# Antibody Fv designs against a TetR C-terminal domain protein

The surface covered by the binder is mostly helical, with two stretches of loop, and mixes aromatic rings and prolines with arginines and acidic side chains. It belongs to a tetracycline repressor TetR C-terminal domain-containing protein from Pseudonocardiaceae. Every structure and binding effect here comes from computation, not measurement.

Target sequence: MKPGSDPVSPELREGIALLAAYLLSSGRRLLEETPGYALYRLLEGARRALELLETAGEATPDLVAVRSQLDGVVFGPPADRDFATLLDNLCAGLVTALTQPDTAAEPAP

Starting Fv: VH: EVQLQQSGAELVRPGASVKLSCTASGFTLKKYEIHWVKQRPEQGLEWIGRIYAKSNNRRYAPKFQDKATITADTSSNTAYLQLSSLTSEDTAVYYCTRVYRPATGEFDYWGQGTTLTVSS VL: DIQMTQTTSSLSASLGDRVTISCRASQDIMNLLNWYQQKPDGTVKLLIYYTKRLDSGVPSRFSGSGSGTDYSLTISNLEQEDIATYFCQQFLGTPYTFGGGTKLEIK

Folding the sequences together gives this model.
């Protein structure tokens, strides 16, 4: 731990470790799984990361919006869609959320 | 309406082979993984394997690697399970099912099941 | 292989009761757990996916909970049509595995 930083809560530490386990397990499975599933596992990984921020009380409204879009992709009907445009929009939304200087974290409704 | 219609009951002798069918309606089979599951009262539900017909990608549980062959005919929207060298251990109900969401892996629709009886 | 255990193989309850069916995984399955209902005629139906999300058309008296290795299916206000066997299933890795099932009977 660097001097001057707040300690990470046990709950957040566990959540980050479980996210790493999810990503490693997904990678191992993708060596043997149906091609194309990698995209959905990466989207679920991103969704889990943003969910951790919300649980920790650190998610801004813009970050919650990105997580909500990810919910719609991960839990919605599978569909033929323009994934390049979807990913570009998600990345742009995330970048915008992370570069807002005065954004305060609020609990999701 | 989404349906998986399975072939009828089979009575076969030990040592024979059998091919069970599973025809999809209401969706295009090659866009989804089709899985096969075996059920015996004392063994419960056992995953046999699956096929993704779009890429002809197949995987089997190790227990079934030398017993089962899963294929698909995309022109007839039908998946098949072939079982070889039949024994009394193969007497069971066999289900086909599909995975709907890749991230959550749920089997959202199941065929009605095909009863296979292997008797001497 | 990931072992899925439902220690209660059968149970009886009265109409209107709340019933909880347990499922334990041999390792953390990261909420990748689904629940199925098998009616006496053999018909299998998805109830819950991703631990707690109800499938379309499933009555709200069904709910799921859990994390890590321990998961539960709860049926509130038990009805006659709930006579069935309930299975959990993990989707973390192949071979995909099911719990042994819990047969529910109503008195």
């Amino acid at each position: 731990m660097k001097p001057g930083s707040d300690p990470v809560s046990p709950e957040l530490r566990e959540g980050i470790a479980l996210l790493a386990a999810y990503l490693l397990s997904s990678g191992r499975r993708l060596l043997e799984e149906t091609p194309g599933y990698a995209l959905y596992r990466l989207l679920e990984g991103a969704r889990r990361a943003l969910e951790l921020l919300e649980t920790a009380g650190e998610a801004t409204p813009d970050l919650v919006a990105v997580r909500s879009q990810l919910d719609g992709v991960v839990f919605g009907p599978p569909a033929d869609r323009d994934f390049a445009t979807l990913l570009d929009n998600l990345c742009a939304g995330l970048v915008t959320a992370l570069t807002q200087p005065d954004t305060a974290a609020e609990p999701a409704p | 309406e989404v349906q998986l219609q399975q072939s009828g009951a089979e009575l076969v002798r030990p040592g024979a082979s059998v091919k069970l069918s599973c025809t999809a309606s209401g969706f295009t089979l090659k866009k989804y993984e089709i899985h096969w599951v075996k059920q015996r009262p004392e063994q419960g539900l056992e995953w046999i394997g699956r096929i993704y017909a779009k890429s002809n990608n197949r995987r089997y549980a190790p227990k079934f690697q030398d017993k089962a062959t899963i294929t698909a005919d995309t022109s007839s929207n039908t998946a098949y399970l072939q079982l070889s060298s039949l024994t009394s251990e193969d007497t069971a109900v066999y289900y086909c099912t599909r995975v709907y969401r890749p991230a959550t892996g749920e089997f959202d629709y199941w065929g009605q099941g095909t009863t296979l009886t292997v008797s001497s | 292989d990931i072992q899925m255990t439902q220690t209660t193989s059968s149970l009886s309850a009265s109409l209107g009761d709340r019933v909880t069916i347990s499922c334990r995984a041999s390792q953390d399955i990261m909420n990748l757990l689904n629940w199925y209902q098998q009616k006496p005629d053999g018909t299998v139906k998805l109830l819950i996916y991703y631990t707690k999300r109800l499938d379309s058309g499933v009555p709200s008296r069904f709910s799921g909970s859990g994390s890590g290795t321990d998961y539960s299916l709860t049926i509130s206000n038990l009805e006659q049509e709930d006579i069935a066997t309930y299975f959990c299933q993990q989707f973390l890795g192949t071979p995909y595995t099911f719990g042994g099932g819990t047969k529910l009977e109503i008195k």

Numbering runs sequentially along each chain. Each design is made from the running best and compared with it.

## Design 1

VH glutamate 33 to leucine, VH proline 102 to isoleucine and VL glycine 93 to glutamine make a far poorer predicted binder. Before the change, VH Glu33 hydrogen-bonds to target Thr34 and Tyr37, VH Pro102 in CDR-H3 rests against target Tyr37 and Tyr40, and VL Gly93 grazes target Arg29. The variant cannot be placed reliably, so the cause is unresolved.

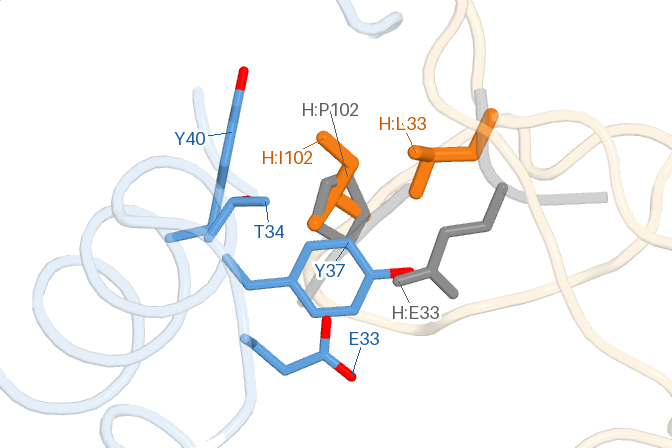
VH proline 102 to isoleucine and glutamate 33 to leucine near target Glu33, Thr34, Tyr37 and Tyr40, with old side chains gray, new ones orange and target residues blue. Only one of the repeated predictions is pictured each time, with dashes for its possible hydrogen bonds; the description keeps to bonds found in a majority of the models.

## Design 2

With VH tyrosine 52 to histidine and VL methionine 30 to leucine, computed binding goes up. VH His52 keeps the tyrosine's contact with target Thr34. In CDR-L1, VL Leu30 retains the contacts with target Ala21, Tyr22 and Arg48 and adds Leu18, suggesting that a branched side chain suits this hydrophobic patch. VL Tyr96 loses its hydrogen bond to target Glu33. Both mutations are carried forward.

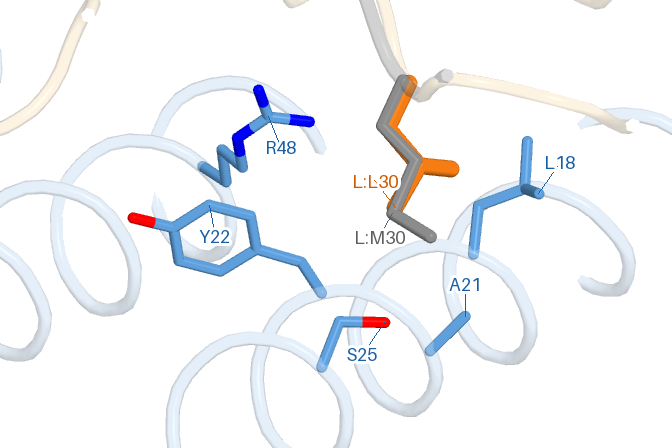
VL methionine 30 to leucine with target Leu18, Ala21, Tyr22, Ser25 and Arg48.

## Design 3

VH asparagine 57 to tyrosine, VL leucine 92 to glycine and VL threonine 94 to lysine come out behind in the prediction. VH Tyr57 spreads over target Glu32 to Pro35, and VL Lys94 forms a salt bridge with target Glu33. However, VL Thr94 and VH Arg59 no longer hydrogen-bond to target Glu32, and VL Gly92 has no side chain to meet target Ser25. These losses may outweigh the gains.

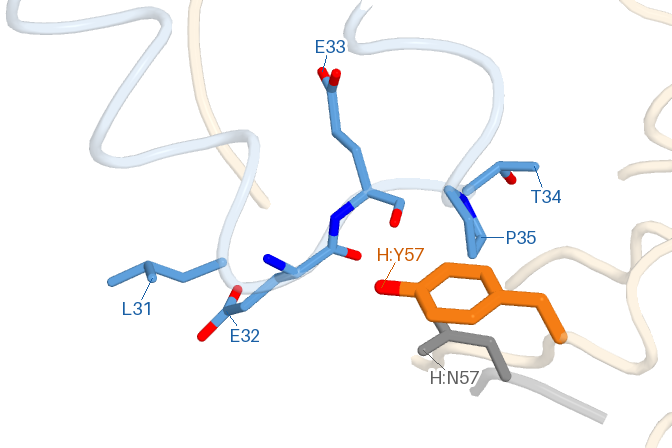
VH asparagine 57 to tyrosine beside target Leu31 through Pro35.

## Design 4

After VH glycine 105 to serine, VL leucine 32 to glutamate and VL tyrosine 96 to phenylalanine, the modelled interface improves. VL Glu32 still lies against target Tyr22 and adds salt bridges to Arg41 and Arg48, offering charge where leucine has none. Target Arg29 gains a hydrogen bond from VH Ser105 and closer contact with VL Phe96, while VH Glu33 loses its bond to target Tyr37. Better pairing with the arginines plausibly explains the gain, and all three mutations stay.

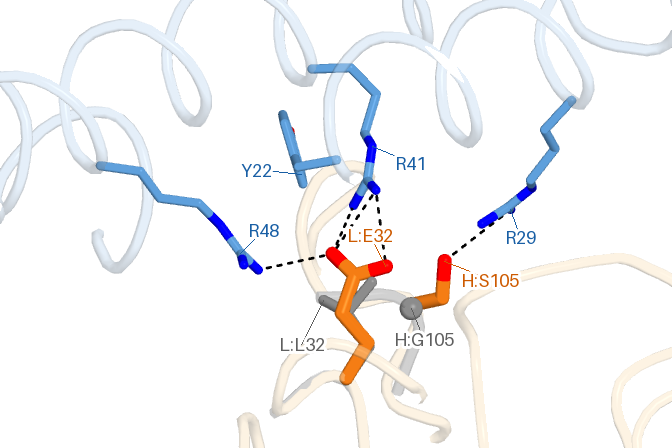
VL leucine 32 to glutamate and VH glycine 105 to serine with target Tyr22, Arg29, Arg41 and Arg48.

## Design 5

Computed binding goes down sharply with VH tyrosine 32 to asparagine, VH tyrosine 100 to valine and VL phenylalanine 96 to isoleucine. No dependable complex emerges. Three rings are removed together: VH Tyr100 covers target Pro77 and Pro78, VH Tyr32 brushes Pro78, and VL Phe96 lies against target Arg29. Smaller side chains probably cannot replace those flat surfaces.

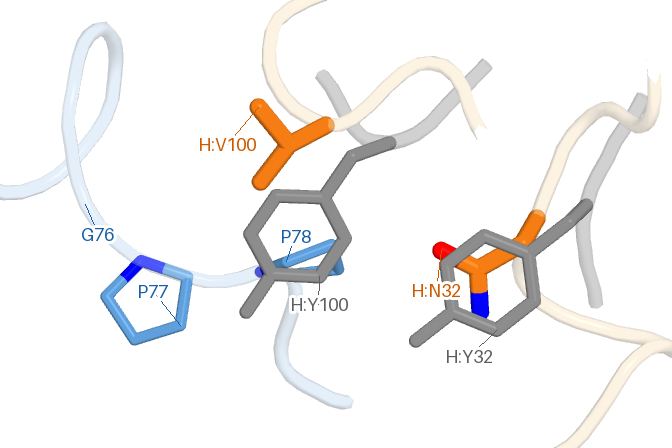
VH tyrosine 100 to valine and tyrosine 32 to asparagine near target Gly76, Pro77 and Pro78.

## Design 6

VH glutamate 33 to methionine, VH arginine 101 to serine and VL threonine 94 to lysine fall far behind in the prediction. The variant's placement is uncertain. In the running best, VH Arg101 leans on target Phe75 and hydrogen-bonds to the backbone of Phe75 and Gly76, which serine is probably too short to do. The bond from VL Thr94 to target Glu32 is also at stake, whereas VH Glu33 has no stable contact at this stage.

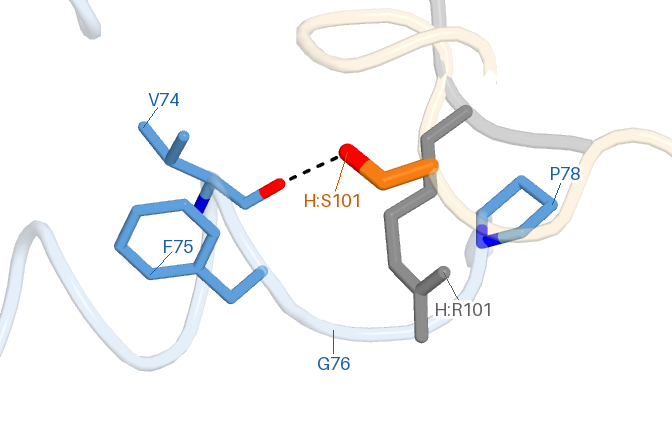
VH arginine 101 to serine near target Val74, Phe75, Gly76 and Pro78.

## Design 7

Combining VH serine 55 to leucine, VH arginine 59 to histidine and VH proline 102 to glycine gives a much poorer predicted binder. The original residues touch target Thr34 (lightly), Glu32 and Tyr40, respectively, and the new contacts cannot be established. Glycine may both remove the contact with Tyr40 and loosen CDR-H3.

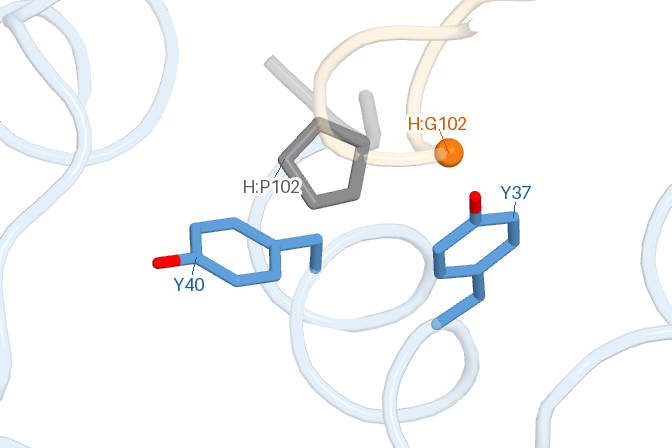
VH proline 102 to glycine near target Tyr37 and Tyr40.

## Design 8

With VH tyrosine 100 to aspartate and VL threonine 94 to serine, the modelled interface deteriorates severely. VH Asp100 leaves target Pro77 and only skims Pro78, as might be expected of a short, charged group facing nonpolar rings. VL Ser94 keeps a hydroxyl but loses the hydrogen bond to target Glu32, so both mutations may contribute.

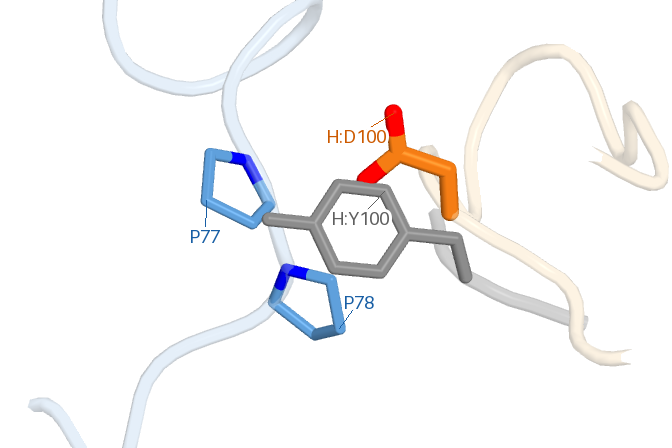
VH tyrosine 100 to aspartate with target Pro77 and Pro78.

## Design 9

VH asparagine 57 to lysine, VL phenylalanine 91 to glutamine and VL threonine 94 to tyrosine send computed binding down. VH Lys57 and VL Tyr94 both hydrogen-bond to target Glu33, and VL Gln91 preserves the backbone bond to target Arg29. Despite further gains around target Tyr37, the bond from VL position 94 to target Glu32 disappears, along with CDR-H3 contacts from VH Arg101 to target Gly76 and VH Thr104 to target Phe75. Reaching Glu33 again seems insufficient compensation.

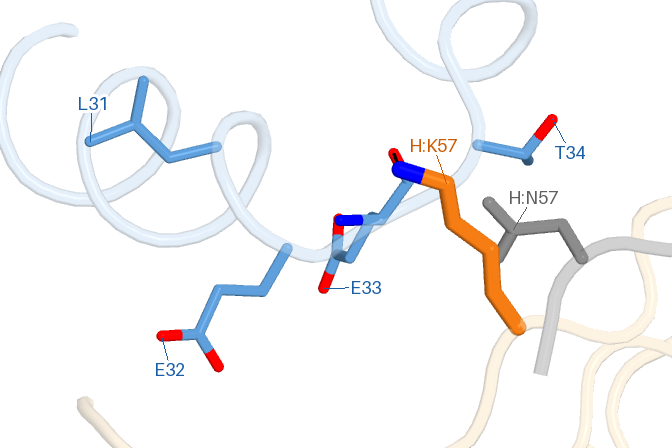
VH asparagine 57 to lysine beside target Leu31 through Thr34.

## Design 10

VH arginine 58 to isoleucine and VL glycine 93 to serine leave computed binding essentially unchanged. VH position 58 has no lasting target contact with either side chain, and VL Ser93 only brushes target Arg29, as glycine does. Neither mutation is kept.

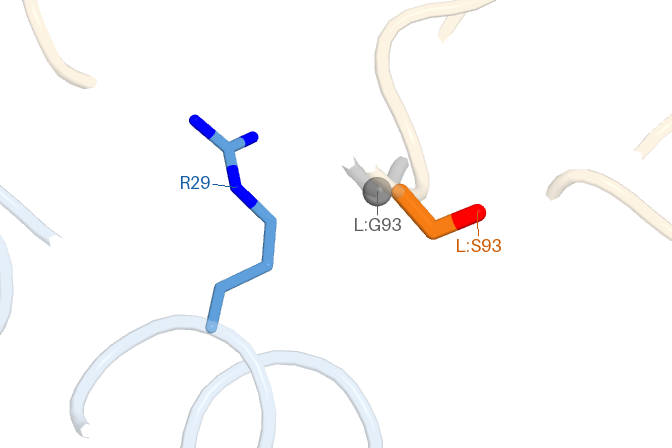
VL glycine 93 to serine beside target Arg29.

## Design 11

VH tyrosine 100 to aspartate, VH proline 102 to tyrosine and VL tyrosine 50 to arginine yield a far poorer predicted binder. Its binding geometry is unreliable. VL Tyr50 in CDR-L2 normally hydrogen-bonds to target Glu44, Arg47 and Arg48 and sits against Phe75. An arginine there could be repelled by the two target arginines, although the CDR-H3 mutations also disturb contacts with target Pro77, Pro78 and Tyr40.

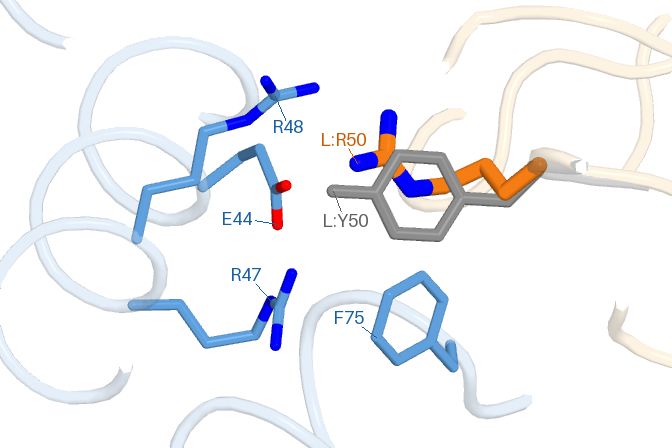
VL tyrosine 50 to arginine, overlaid on the earlier design's pose, with target Glu44, Arg47, Arg48 and Phe75.

## Design 12

The prediction is about level after VH leucine 29 to isoleucine and VL phenylalanine 96 to tyrosine. VH position 29 stays off the target. VL Tyr96 keeps a ring against target Arg29 and adds a hydrogen bond to it, while VL Glu32 and Leu92 lose touch with target Tyr22 and Ser25. Either ring appears acceptable, and the running best stands.

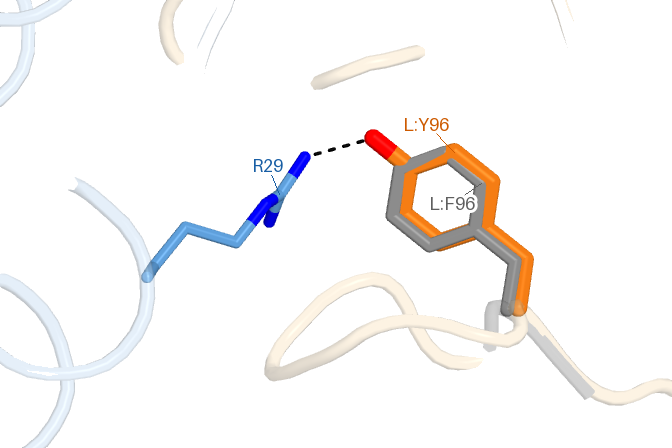
VL phenylalanine 96 to tyrosine beside target Arg29.

## Design 13

VH arginine 50 to proline with VL aspartate 28 to tyrosine is neither a better nor a poorer predicted binder. VH Pro50 gives up the hydrogen bond to the backbone of target Glu32, while VL Tyr28 makes fuller contact with target Leu18. The effects may cancel, or both may be small. Neither mutation is retained.

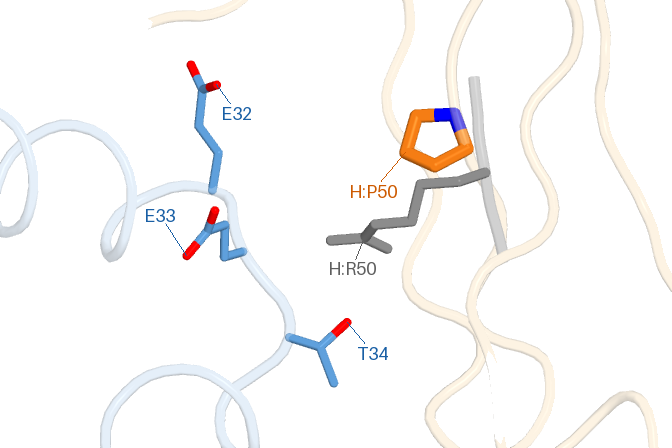
VH arginine 50 to proline near target Glu32, Glu33 and Thr34.

## Design 14

On introducing VH tyrosine 32 to phenylalanine, VH arginine 101 to lysine and VL phenylalanine 96 to tyrosine, computed binding goes down steeply. No trustworthy placement results. VL Tyr96 is tolerated in design 12 and VH Tyr32 hardly meets the target, so suspicion falls on VH Lys101. Lysine keeps the charge but lacks the flat guanidinium group that can bond to the backbone of both target Phe75 and Gly76.

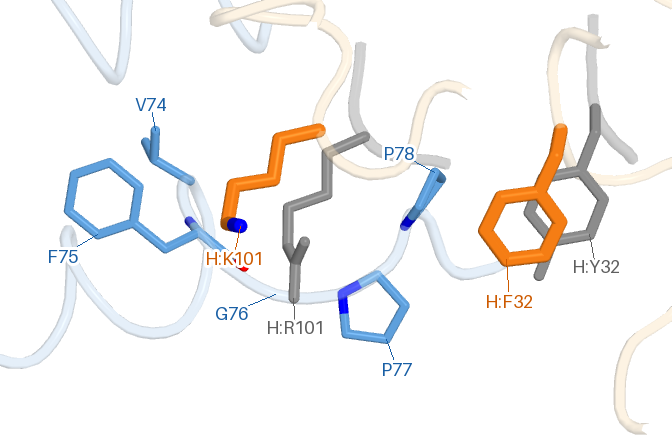
VH arginine 101 to lysine and tyrosine 32 to phenylalanine near target Val74 through Pro78.

## Design 15

VH tyrosine 100 to serine and VL phenylalanine 96 to methionine come out far behind in the prediction. VH Ser100 reaches target Pro78 but not Pro77, and VL Met96 scarcely meets target Arg29. In addition, VL Thr94 loses its bond to target Glu32, and VL Arg53 comes near the like-charged target Arg47. Losing two rings apparently unsettles the wider interface.

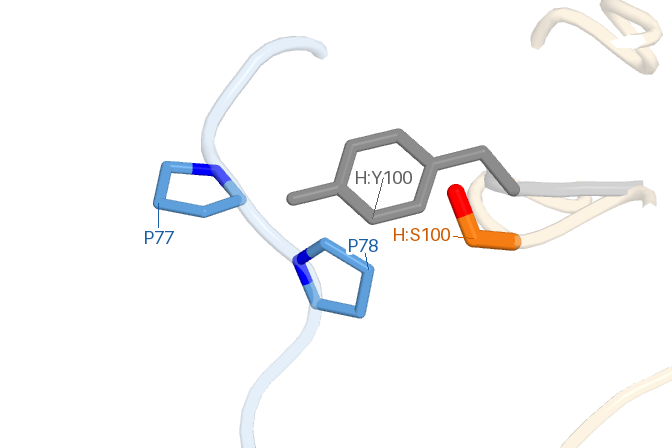
VH tyrosine 100 to serine with target Pro77 and Pro78.

## Design 16

The modelled interface deteriorates with VH arginine 50 to leucine and VL arginine 53 to glutamine. VH Leu50 loses the bond to the backbone of target Glu32, while VL Gln53 maintains contact with target Phe75. Design 13 loses the same bond without a net cost, so the contacts do not fully explain this result.

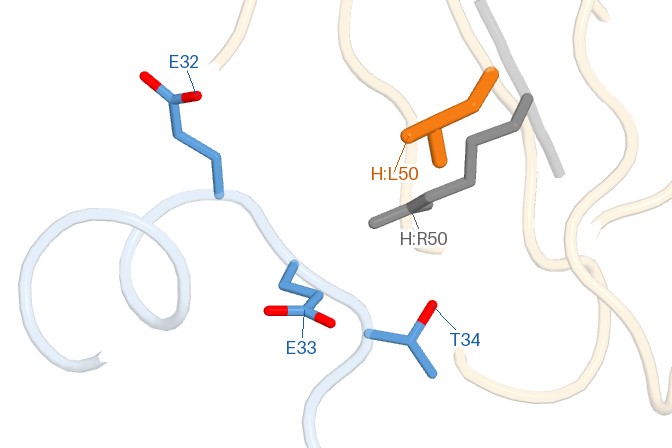
VH arginine 50 to leucine near target Glu32, Glu33 and Thr34.

## Design 17

VH tyrosine 32 to phenylalanine, VH lysine 54 to glycine and VH serine 55 to glutamate come out ahead in the prediction. In CDR-H2, the longer VH Glu55 settles against target Thr34 and hydrogen-bonds to the backbone of Gly36. VH Arg50 gains a bond to target Thr34, and VH His52 reaches target Tyr37. VH Gly54 makes no stable contact and VH Phe32 only light ones, so a closer CDR-H2 fit is the likely explanation. All three mutations are carried forward.

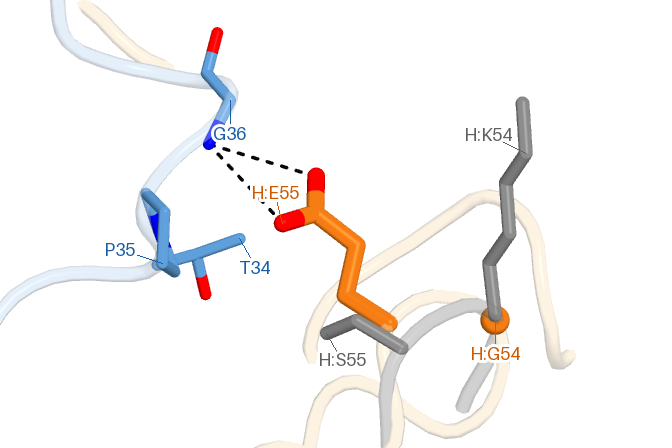
VH serine 55 to glutamate and lysine 54 to glycine with target Thr34, Pro35 and Gly36.

## Design 18

VH arginine 50 to leucine, VH tyrosine 100 to leucine and VL tyrosine 50 to aspartate produce a much poorer predicted binder. VL Asp50 forms a salt bridge with target Arg48 but abandons Glu44, Arg47 and Phe75. VH Leu100 covers only Pro77 of the two target prolines, and VH Leu50 loses the bonds to target Glu32 and Thr34. One new charge pair seems unable to offset so much.

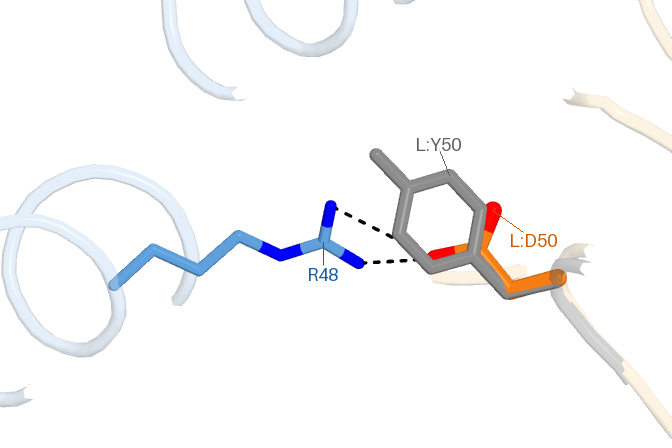
VL tyrosine 50 to aspartate beside target Arg48, with the old binder overlaid on the new pose.

## The overall best and what the target wants

Design 17, which includes the mutations of designs 2 and 4, is the overall best. It is a far better predicted binder than the starting Fv, with a confidently modelled interface.

Final Fv: VH: EVQLQQSGAELVRPGASVKLSCTASGFTLKKFEIHWVKQRPEQGLEWIGRIHAGENNRRYAPKFQDKATITADTSSNTAYLQLSSLTSEDTAVYYCTRVYRPATSEFDYWGQGTTLTVSS VL: DIQMTQTTSSLSASLGDRVTISCRASQDILNELNWYQQKPDGTVKLLIYYTKRLDSGVPSRFSGSGSGTDYSLTISNLEQEDIATYFCQQFLGTPFTFGGGTKLEIK

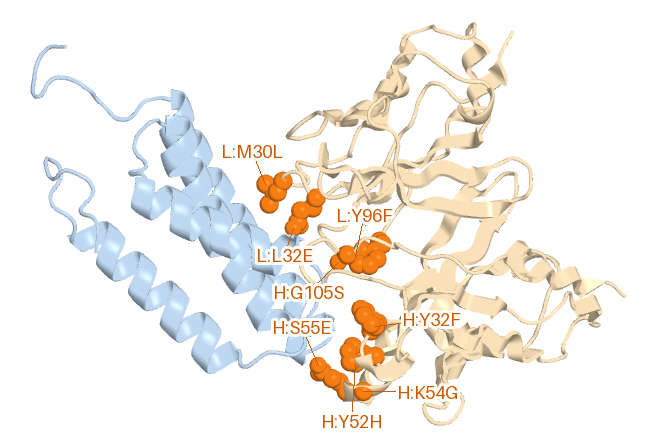
The whole final complex, with the target pale blue, the binder pale orange and side chains that differ from the start as orange spheres.

Because mutations come in groups, individual preferences are inferred. The predictions favor keeping the CDR-H3 core: VH Tyr100 over target Pro77 and Pro78, VH Arg101 at the backbone of target Phe75 and Gly76, and VH Pro102 against target Tyr37 and Tyr40. Every design that replaces one of these, or VL Tyr50 beside target Glu44, Arg47 and Arg48, falls far behind.

Around that core, they favor an acid at VL 32 for target Arg41 and Arg48, and leucine at VL 30 for the patch at target Ala21 and Tyr22. Target Arg29 appears to suit an aromatic ring at VL 96 and a small hydroxyl at VH 105. For target Glu32 through Tyr37, the preferred set is VL Thr94 with VH Glu33, His52 and Glu55.

The predictions argue against shrinking the interface rings, treating lysine as equivalent to VH Arg101, or giving up established contacts for a single new salt bridge.